Fitting a helical minibinder to a lipoprotein

The site on this lipoprotein posed a problem of shape and solubility. Its strands and helices presented many leucines, isoleucines and phenylalanines, interspersed with polar and charged groups. A binder had to cover that oily surface without crowding it or stranding a charge away from water.

Target sequence: MKILFIIAALFLTACNATQGMSVYSFTNADVESLLTKQLPKLSEQVSLMGLPVEFDVNDVSVNIGPENRDVVVLGADSSANISAFALKYPVRLKLQIEGSPFYDSEKKAVFLRNIKLLDSSVDAGGFKGNLGALDEQAMDIINRFLAVNPVYELNMNDPKMALLSKLPLDMKVVAGAIKLVPRL

Starting binder: NPPSASAIVVVIAVFFIIALAEAIGRIILKLKKKNGGDDDDDDEEIFEKIKKSTLKAAEEFLADYQKKNQ

The two are predicted to dock like this:
Amino acid sequence: MKILFIIAALFLTACNATQGMSVYSFTNADVESLLTKQLPKLSEQVSLMGLPVEFDVNDVSVNIGPENRDVVVLGADSSANISAFALKYPVRLKLQIEGSPFYDSEKKAVFLRNIKLLDSSVDAGGFKGNLGALDEQAMDIINRFLAVNPVYELNMNDPKMALLSKLPLDMKVVAGAIKLVPRL
Amino acid sequence: NPPSASAIVVVIAVFFIIALAEAIGRIILKLKKKNGGDDDDDDEEIFEKIKKSTLKAAEEFLADYQKKNQ
């Protein structure tokens, strides 16, 4: 009777351990921290496009797996000053975009696919509103770029990550996190 | 490595550039309308020129990013 009870407990533990553990996890906070470290670079990249604007990103937000959907929602809040005719026109921009994350085991990297503009808010020089749907050509350019440029790569110099990359992993999107889990 | 500009940061920048171009276009049309010259053909031409120039600039910017990260 005690031996049978111990065997049953071991089976229950083994079944739950594999399902309840992820090999690697990316939370909302983890992704927000990475993007926040790159805010100064975002401002520099806008300046490098040569537009007559002063541009700052004020805040970035990440919402992984809203409404049990396999997506990541990224929010960005920015301010700009457009220089025209010796005047400055202040602009406030807020954007929300959605992307579908995908893990490529050969490239050992996470990609975003099917980028969509969910929401926009523009407040500029007496104009208040939104962008509506962006031009399909613009969205095609963005989606083509992200198809070949990963948003995260496993660090192969880390022995744990190198071993992780050899596992048959599935990616799962849950509320607040992206997880890489063993494929069984 | 993770400290370099991520591809998603570059995409966010492209989204903001497109949004700024739209805002600039609407400001130009508002100023043109106050000066009494409102011709719908001219308005659409201005928007199309702005859109075309903006998309070309975005494509070049993304291509330069890919070159540097090959």
């Amino acid at each position: 009777m005690k031996i049978l009870f111990i065997i049953a407990a071991l089976f229950l533990t083994a079944c739950n351990a594999t399902q309840g553990m992820s090999v690697y996890s990316f939370t909302n906070a983890d992704v927000e921290s990475l993007l926040t470290k790159q805010l100064p670079k975002l401002s520099e990249q806008v300046s490098l496009m040569g537009l007559p604007v002063e541009f700052d990103v004020n805040d970035v937000s990440v919402n992984i797996g809203p409404e049990n959907r396999d997506v990541v929602v990224l929010g960005a809040d920015s301010s700009a000053n457009i220089s025209a005719f010796a005047l400055k026109y202040p602009v406030r921009l807020k954007l929300q975009i959605e992307g579908s994350p995908f893990y490529d085991s050969e490239k050992k990297a996470v990609f975003l696919r099917n980028i969509k503009l969910l929401d926009s808010s523009v407040d500029a020089g007496g104009f208040k509103g939104n962008l509506g749907a962006l031009d399909e050509q613009a969205m095609d350019i963005i989606n083509r770029f992200l198809a070949v440029n990963p948003v995260y790569e496993l660090n192969m110099n880390d022995p744990k990550m190198a071993l992780l990359s050899k596992l048959p992993l599935d990616m799962k999107v849950v509320a607040g996190a992206i997880k890489l889990v063993p494929r069984l | 490595n993770p400290p370099s500009a991520s591809a998603i940061v570059v995409v966010i920048a492209v989204f903001f550039i497109i949004a700024l171009a739209e805002a600039i276009g609407r400001i130009i049309l508002k100023l043109k309308k106050k000066n009494g010259g409102d011709d719908d053909d001219d308005d659409e031409e201005i928007f199309e020129k702005i859109k075309k120039s903006t998309l070309k600039a975005a494509e070049e910017f993304l291509a330069d990013y890919q070159k540097k990260n090959q």

The 70-residue binder laid its first helix along the target's hydrophobic side chains, while its second helix reached target I141 and F145. All structures and binding effects here were computed, not measured. Each mutant was made from, and compared with, the best design so far, called the working design.

1. Summary for F15->M with L62->W: a large predicted setback. Binder F15 had nestled among target I97, I115, L117, L134, M139 and I142, while binder L62 rested on target F145. The mutant could not be placed with confidence, so its contacts were unknown. Losing a rigid ring in the first helix or adding bulk in the second could have been responsible.

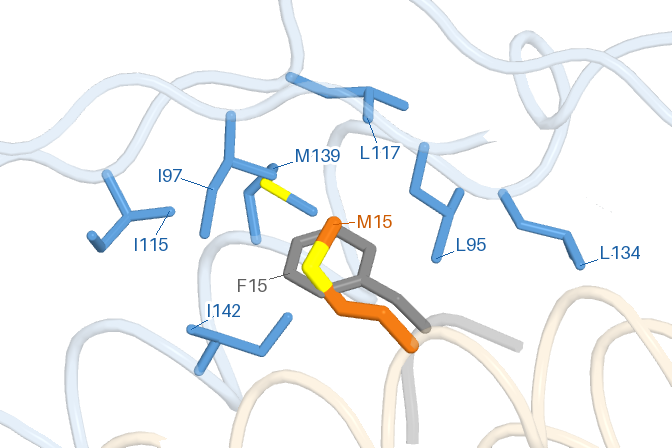
F15->M near target I97, I115, L117 and I142, with the old side chain gray, the new one orange and target residues blue. The close-ups each come from a single predicted structure, whose polar contacts are dashed; the text counts only contacts that most of the models share.

2. Were the binder to take on A19->R, K30->A and E44->D, the predicted result would be a loss of binding. The mutant settled into a different pose. Binder A19 had faced target L93 and L131, whereas R19 hydrogen-bonded to the backbone of target K41 and L42. Binder A30 met target L34, and binder D44 formed a salt bridge with target K41. Arginine was plausibly too long and too charged for the original spot between leucines.

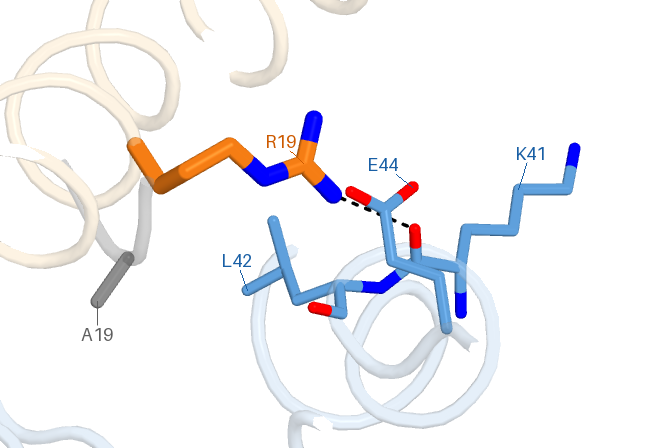
A19->R with target K41, L42 and E44, the old binder laid onto the new pose.

3. The computed binding call for F16->A with L62->F was a large loss. No reliable pose emerged. Binder F16 had spread across target F55, A76, S78, L93 and L95, a surface alanine could hardly cover. However, this mutant, like the first, also put an aromatic ring at binder position 62, so the cause remained ambiguous.

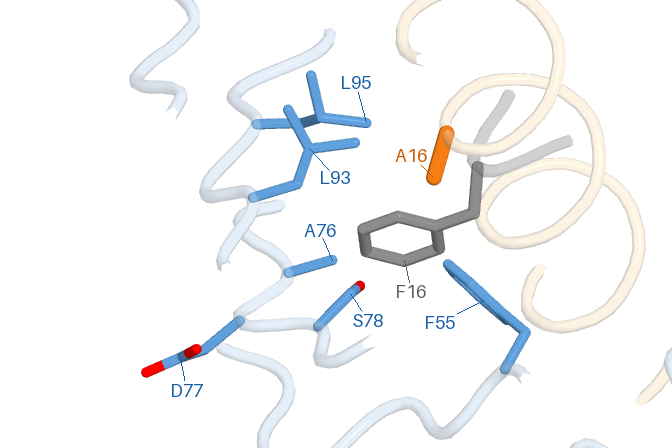
F16->A with target F55, A76, S78, L93 and L95.

4. S6->D with E59->D amounted to a severe predicted setback. Binder S6, in the loop before the first helix, had made a backbone hydrogen bond to target Q38, and binder E59 had leaned on target I141. The mutant's placement was too uncertain to read. Aspartate might have been costly at either site, adding charge to the loop or offering less reach and helix stability at position 59.

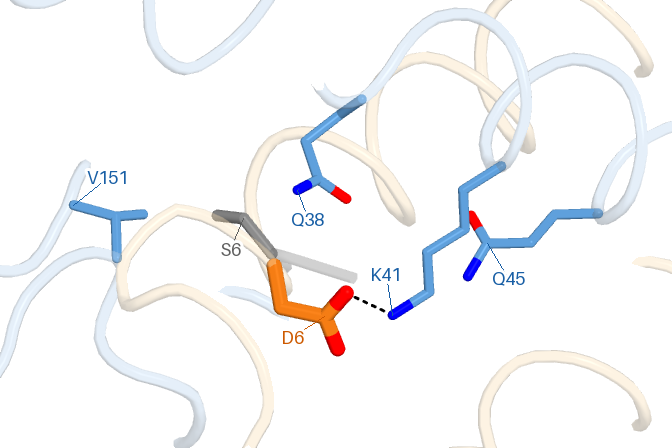
S6->D with target Q38, K41, Q45 and V151.

5. With K30->Q, L31->F and E59->M, no real change in binding was expected. Binder F31 found target F85, where leucine had only grazed target Y89. Binder Q30 stayed marginal, and binder M59 lay against target I141 as glutamate had. The added packing brought no net benefit, and the starting binder remained the working design.

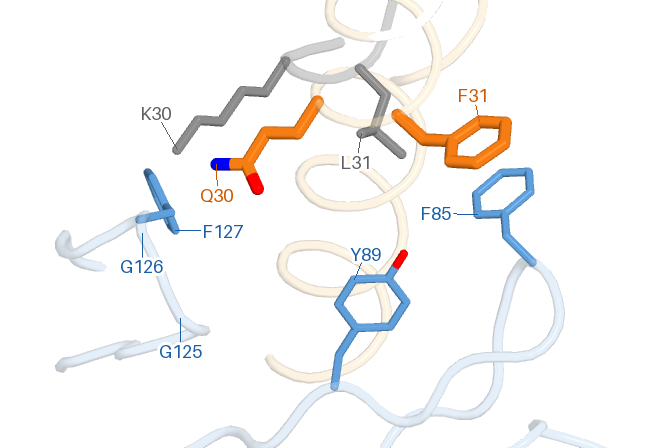
L31->F and K30->Q with target F85, Y89, G126 and F127.

6. The call for S6->Y, V14->F and Q66->Y was a predicted loss. Binder F14 extended from target I142 to A138 and I141, and binder Y66 lay more fully on target F145 and N149 than glutamine had. But position 6 gave up its hydrogen bond to target Q38, binder A7 and V11 left target F145, and binder I8 shifted away from target L112. The larger rings may have nudged the first helix out of its seat.

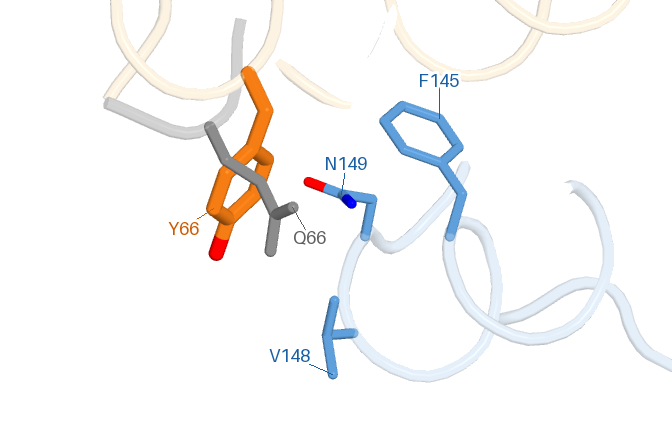
Q66->Y with target F145, V148 and N149.

7. Summary for A19->L with T54->A: a predicted improvement. Binder L19 kept alanine's contacts with target L93 and L131 and reached onward to L95 and S120. Binder A54, replacing a threonine with no steady partner, only brushed target L48. Leucine filling spare hydrophobic space was the likelier explanation, although the swaps were not tested apart. This mutant became the working design.

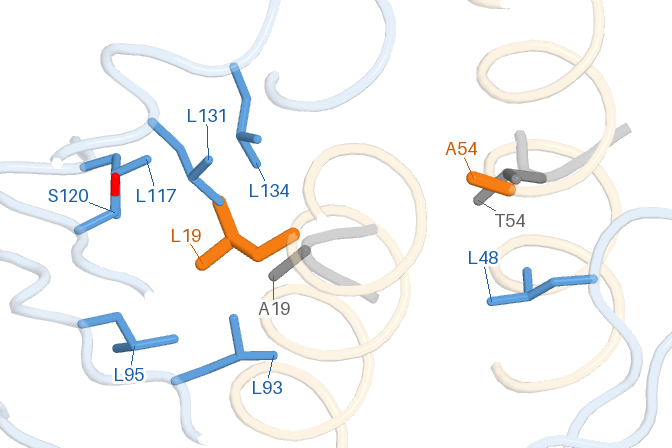
A19->L and T54->A with target L48, L93, L95, S120 and L131.

8. Were A13->D, V14->I and A21->V adopted, the modelled result would be weaker binding. Binder A13 had touched target L42 and F55, but D13 kept only L42. Binder I14 still met target I142, and binder V21 picked up target M49, while binder I8 lost target L74 and L112. A carboxylate beside oily side chains was a reasonable suspect, since shedding its water is costly.

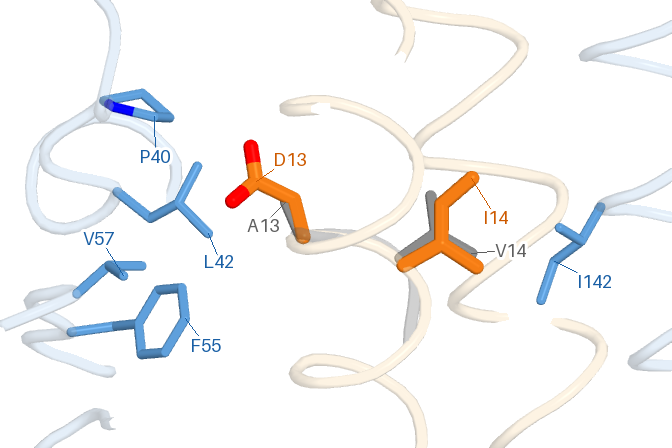
A13->D and V14->I with target L42, F55 and I142.

9. The computed call for A13->Q, F16->I and L19->I was no change. Binder Q13 retained target L42 and F55 and added a hydrogen bond to the L42 backbone. Binder I16 held target F55, S78 and L93 but surrendered the rest of the ring's footprint, and binder I19 lost target S120. The new hydrogen bond may have offset the thinner packing. These swaps were not kept.

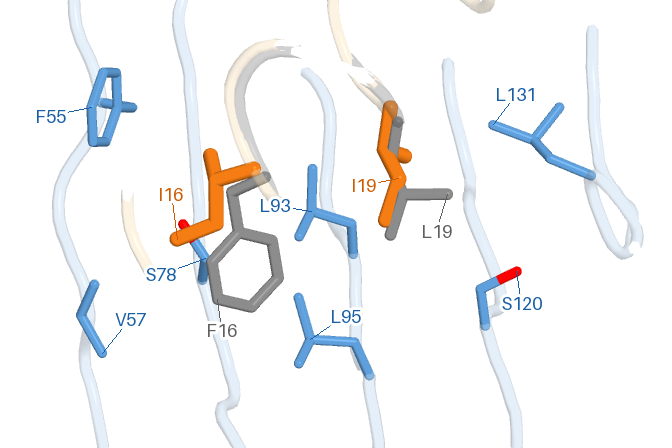
F16->I and L19->I with target F55, S78, L93, L95 and S120.

10. A5->L with F16->I came out as a major predicted setback. Binder A5 had only skimmed target Q38, whereas F16 had been deeply engaged with the target's strands. No trustworthy pose was found. Because I16 had been tolerated in the previous mutant, its effect seemed to depend on the accompanying swaps.

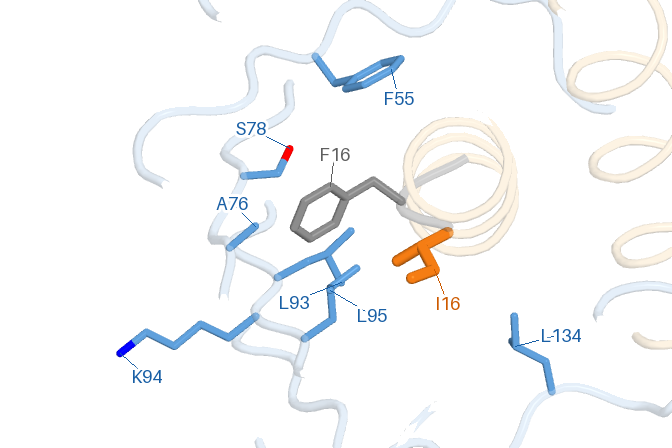
F16->I with target F55, A76, S78, L93 and L95, the mutant laid onto the earlier design's pose.

11. Were the binder to carry I18->L, R26->L and Q66->E, binding would be expected to improve. Binder L18 added target L131 to its contact with L134. Binder L26 touched target A124 and K128 as well as F127, arginine's partner. On the second helix, binder E66 stayed on target F145 and gained a hydrogen bond to N149. Better nonpolar coverage of the target's loops and the new polar link could both have helped. All three swaps entered the working design.

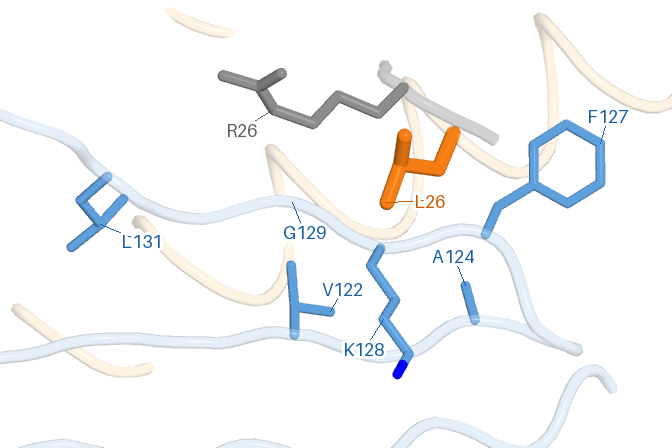
R26->L with target A124, F127 and K128.

12. The binding call for A5->L with I8->L was no predicted change. Binder L5 made fuller contact with target Q38 and K41. Binder L8 kept target L74 but exchanged L112 and V151 for L35. Contacts appeared to be traded without net profit, and the working design stood.

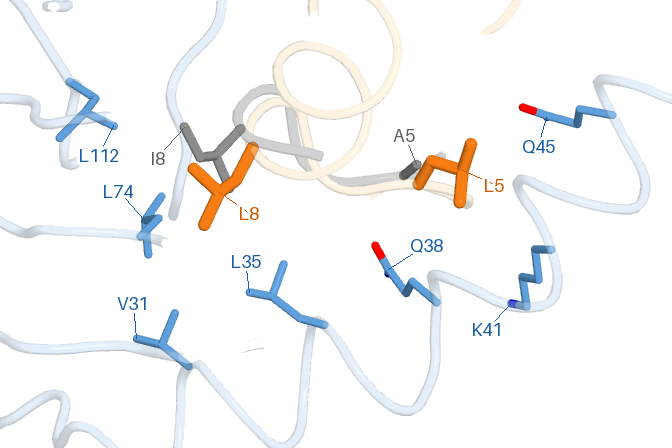
I8->L and A5->L with target L35, Q38, K41, L74 and L112.

13. Summary for A23->V, S53->E and F61->K: a computed improvement. Binder A23 had touched only target V91, while V23 also reached V122 and L131. On the second helix, binder E53 hydrogen-bonded to the backbone of target M49, which serine had scarcely approached. Binder K61 replaced phenylalanine's packing against target L42 and Q45 with a salt bridge to target E44. Each swap looked chemically suited to its surroundings, though none could be credited alone. This became the working design.

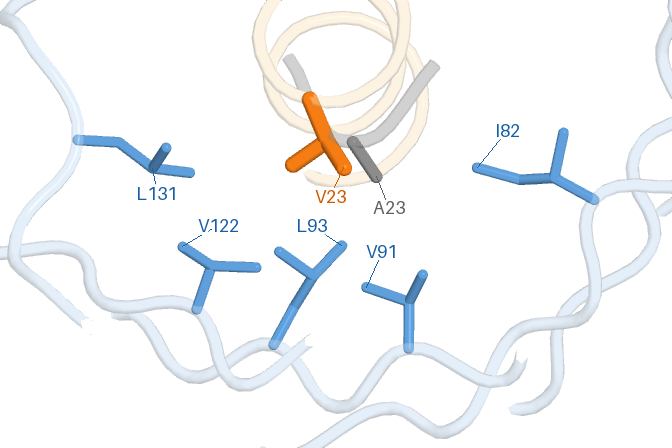
A23->V with target V91, V122 and L131.

14. With A5->L, A13->Q and F16->I together, the prediction was essentially unchanged binding. Binder L5 made only glancing contact, I16 again covered less than phenylalanine, and Q13 again bonded to the backbone of target L42. Both mutants that tolerated I16 contained Q13, suggesting compensation, though the background had also changed since mutant 10. The swaps were set aside.

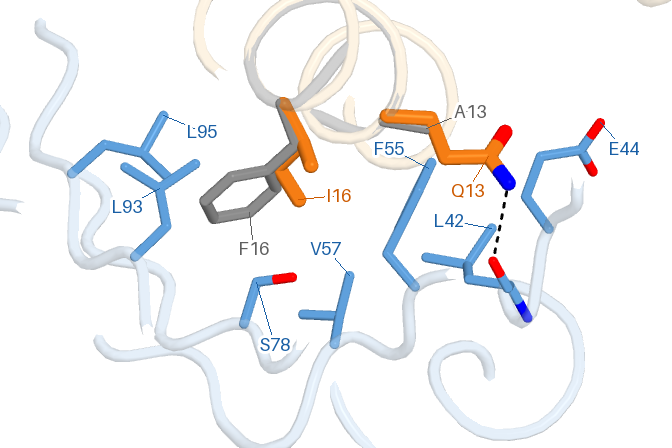
F16->I and A13->Q with target L42, F55, S78 and L93.

15. The call for V23->N with E66->S was a large predicted loss. Binder N23 kept target V122 but lost V91 and L131. Binder S66 preserved the hydrogen bond to target N149 but no longer rested on F145. Binder E22 also lost its bond to the backbone of target G132. A polar amide in a hydrophobic niche probably hurt, and the shorter serine may have added to the damage.

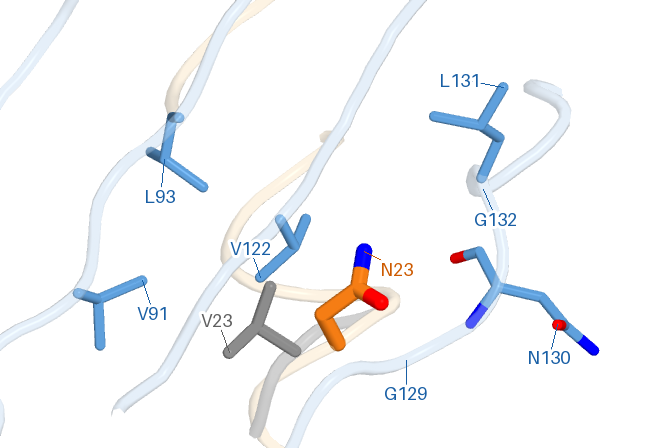
V23->N with target V91, V122 and L131.

The best design overall was mutant 13, which carried I18->L, A19->L, A23->V, R26->L, S53->E, T54->A, F61->K and Q66->E. Its modelled interface was confident, and its predicted binding was far better than that of the starting binder.

Final binder: NPPSASAIVVVIAVFFILLLAEVIGLIILKLKKKNGGDDDDDDEEIFEKIKKEALKAAEEKLADYEKKNQ

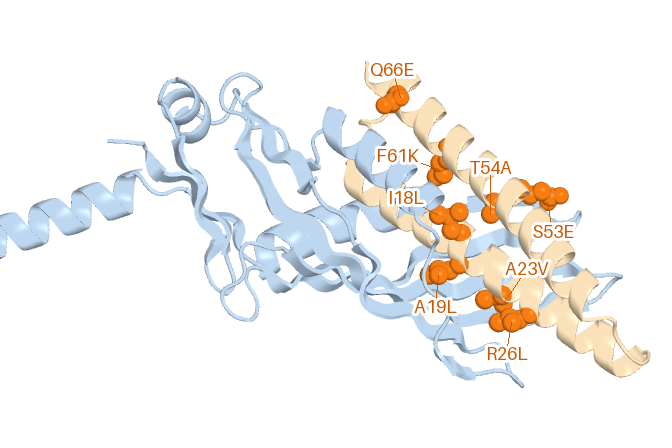
The final complex, with the target pale blue, the binder pale orange and side chains that differ from the start as orange spheres.

For this target, the predictions favored a continuous hydrophobic face on the binder's first helix. Binder I8 and V11 met target L74, L112 and F145, F15 sat among target I97, I115 and L117, and F16 covered target F55, L93 and L95, with isoleucine tolerated there only alongside Q13. Farther along, the preferred designs had medium aliphatic side chains: leucine at 18, 19 and 26 and valine at 23, facing target V91, V122, F127, L131 and L134.

Around that core, the predictions favored polar groups with a partner in reach: binder S6 with target Q38, binder E53 with the target M49 backbone, binder K61 with target E44, and binder E66 with target N149. Since swaps always came in groups, the warnings remained inferences. The modelled results argued against charge at binder positions 13 and 19, a polar side chain at 23, alanine at 16, methionine at 15, aspartate or tyrosine at 6, and aromatic bulk at 62.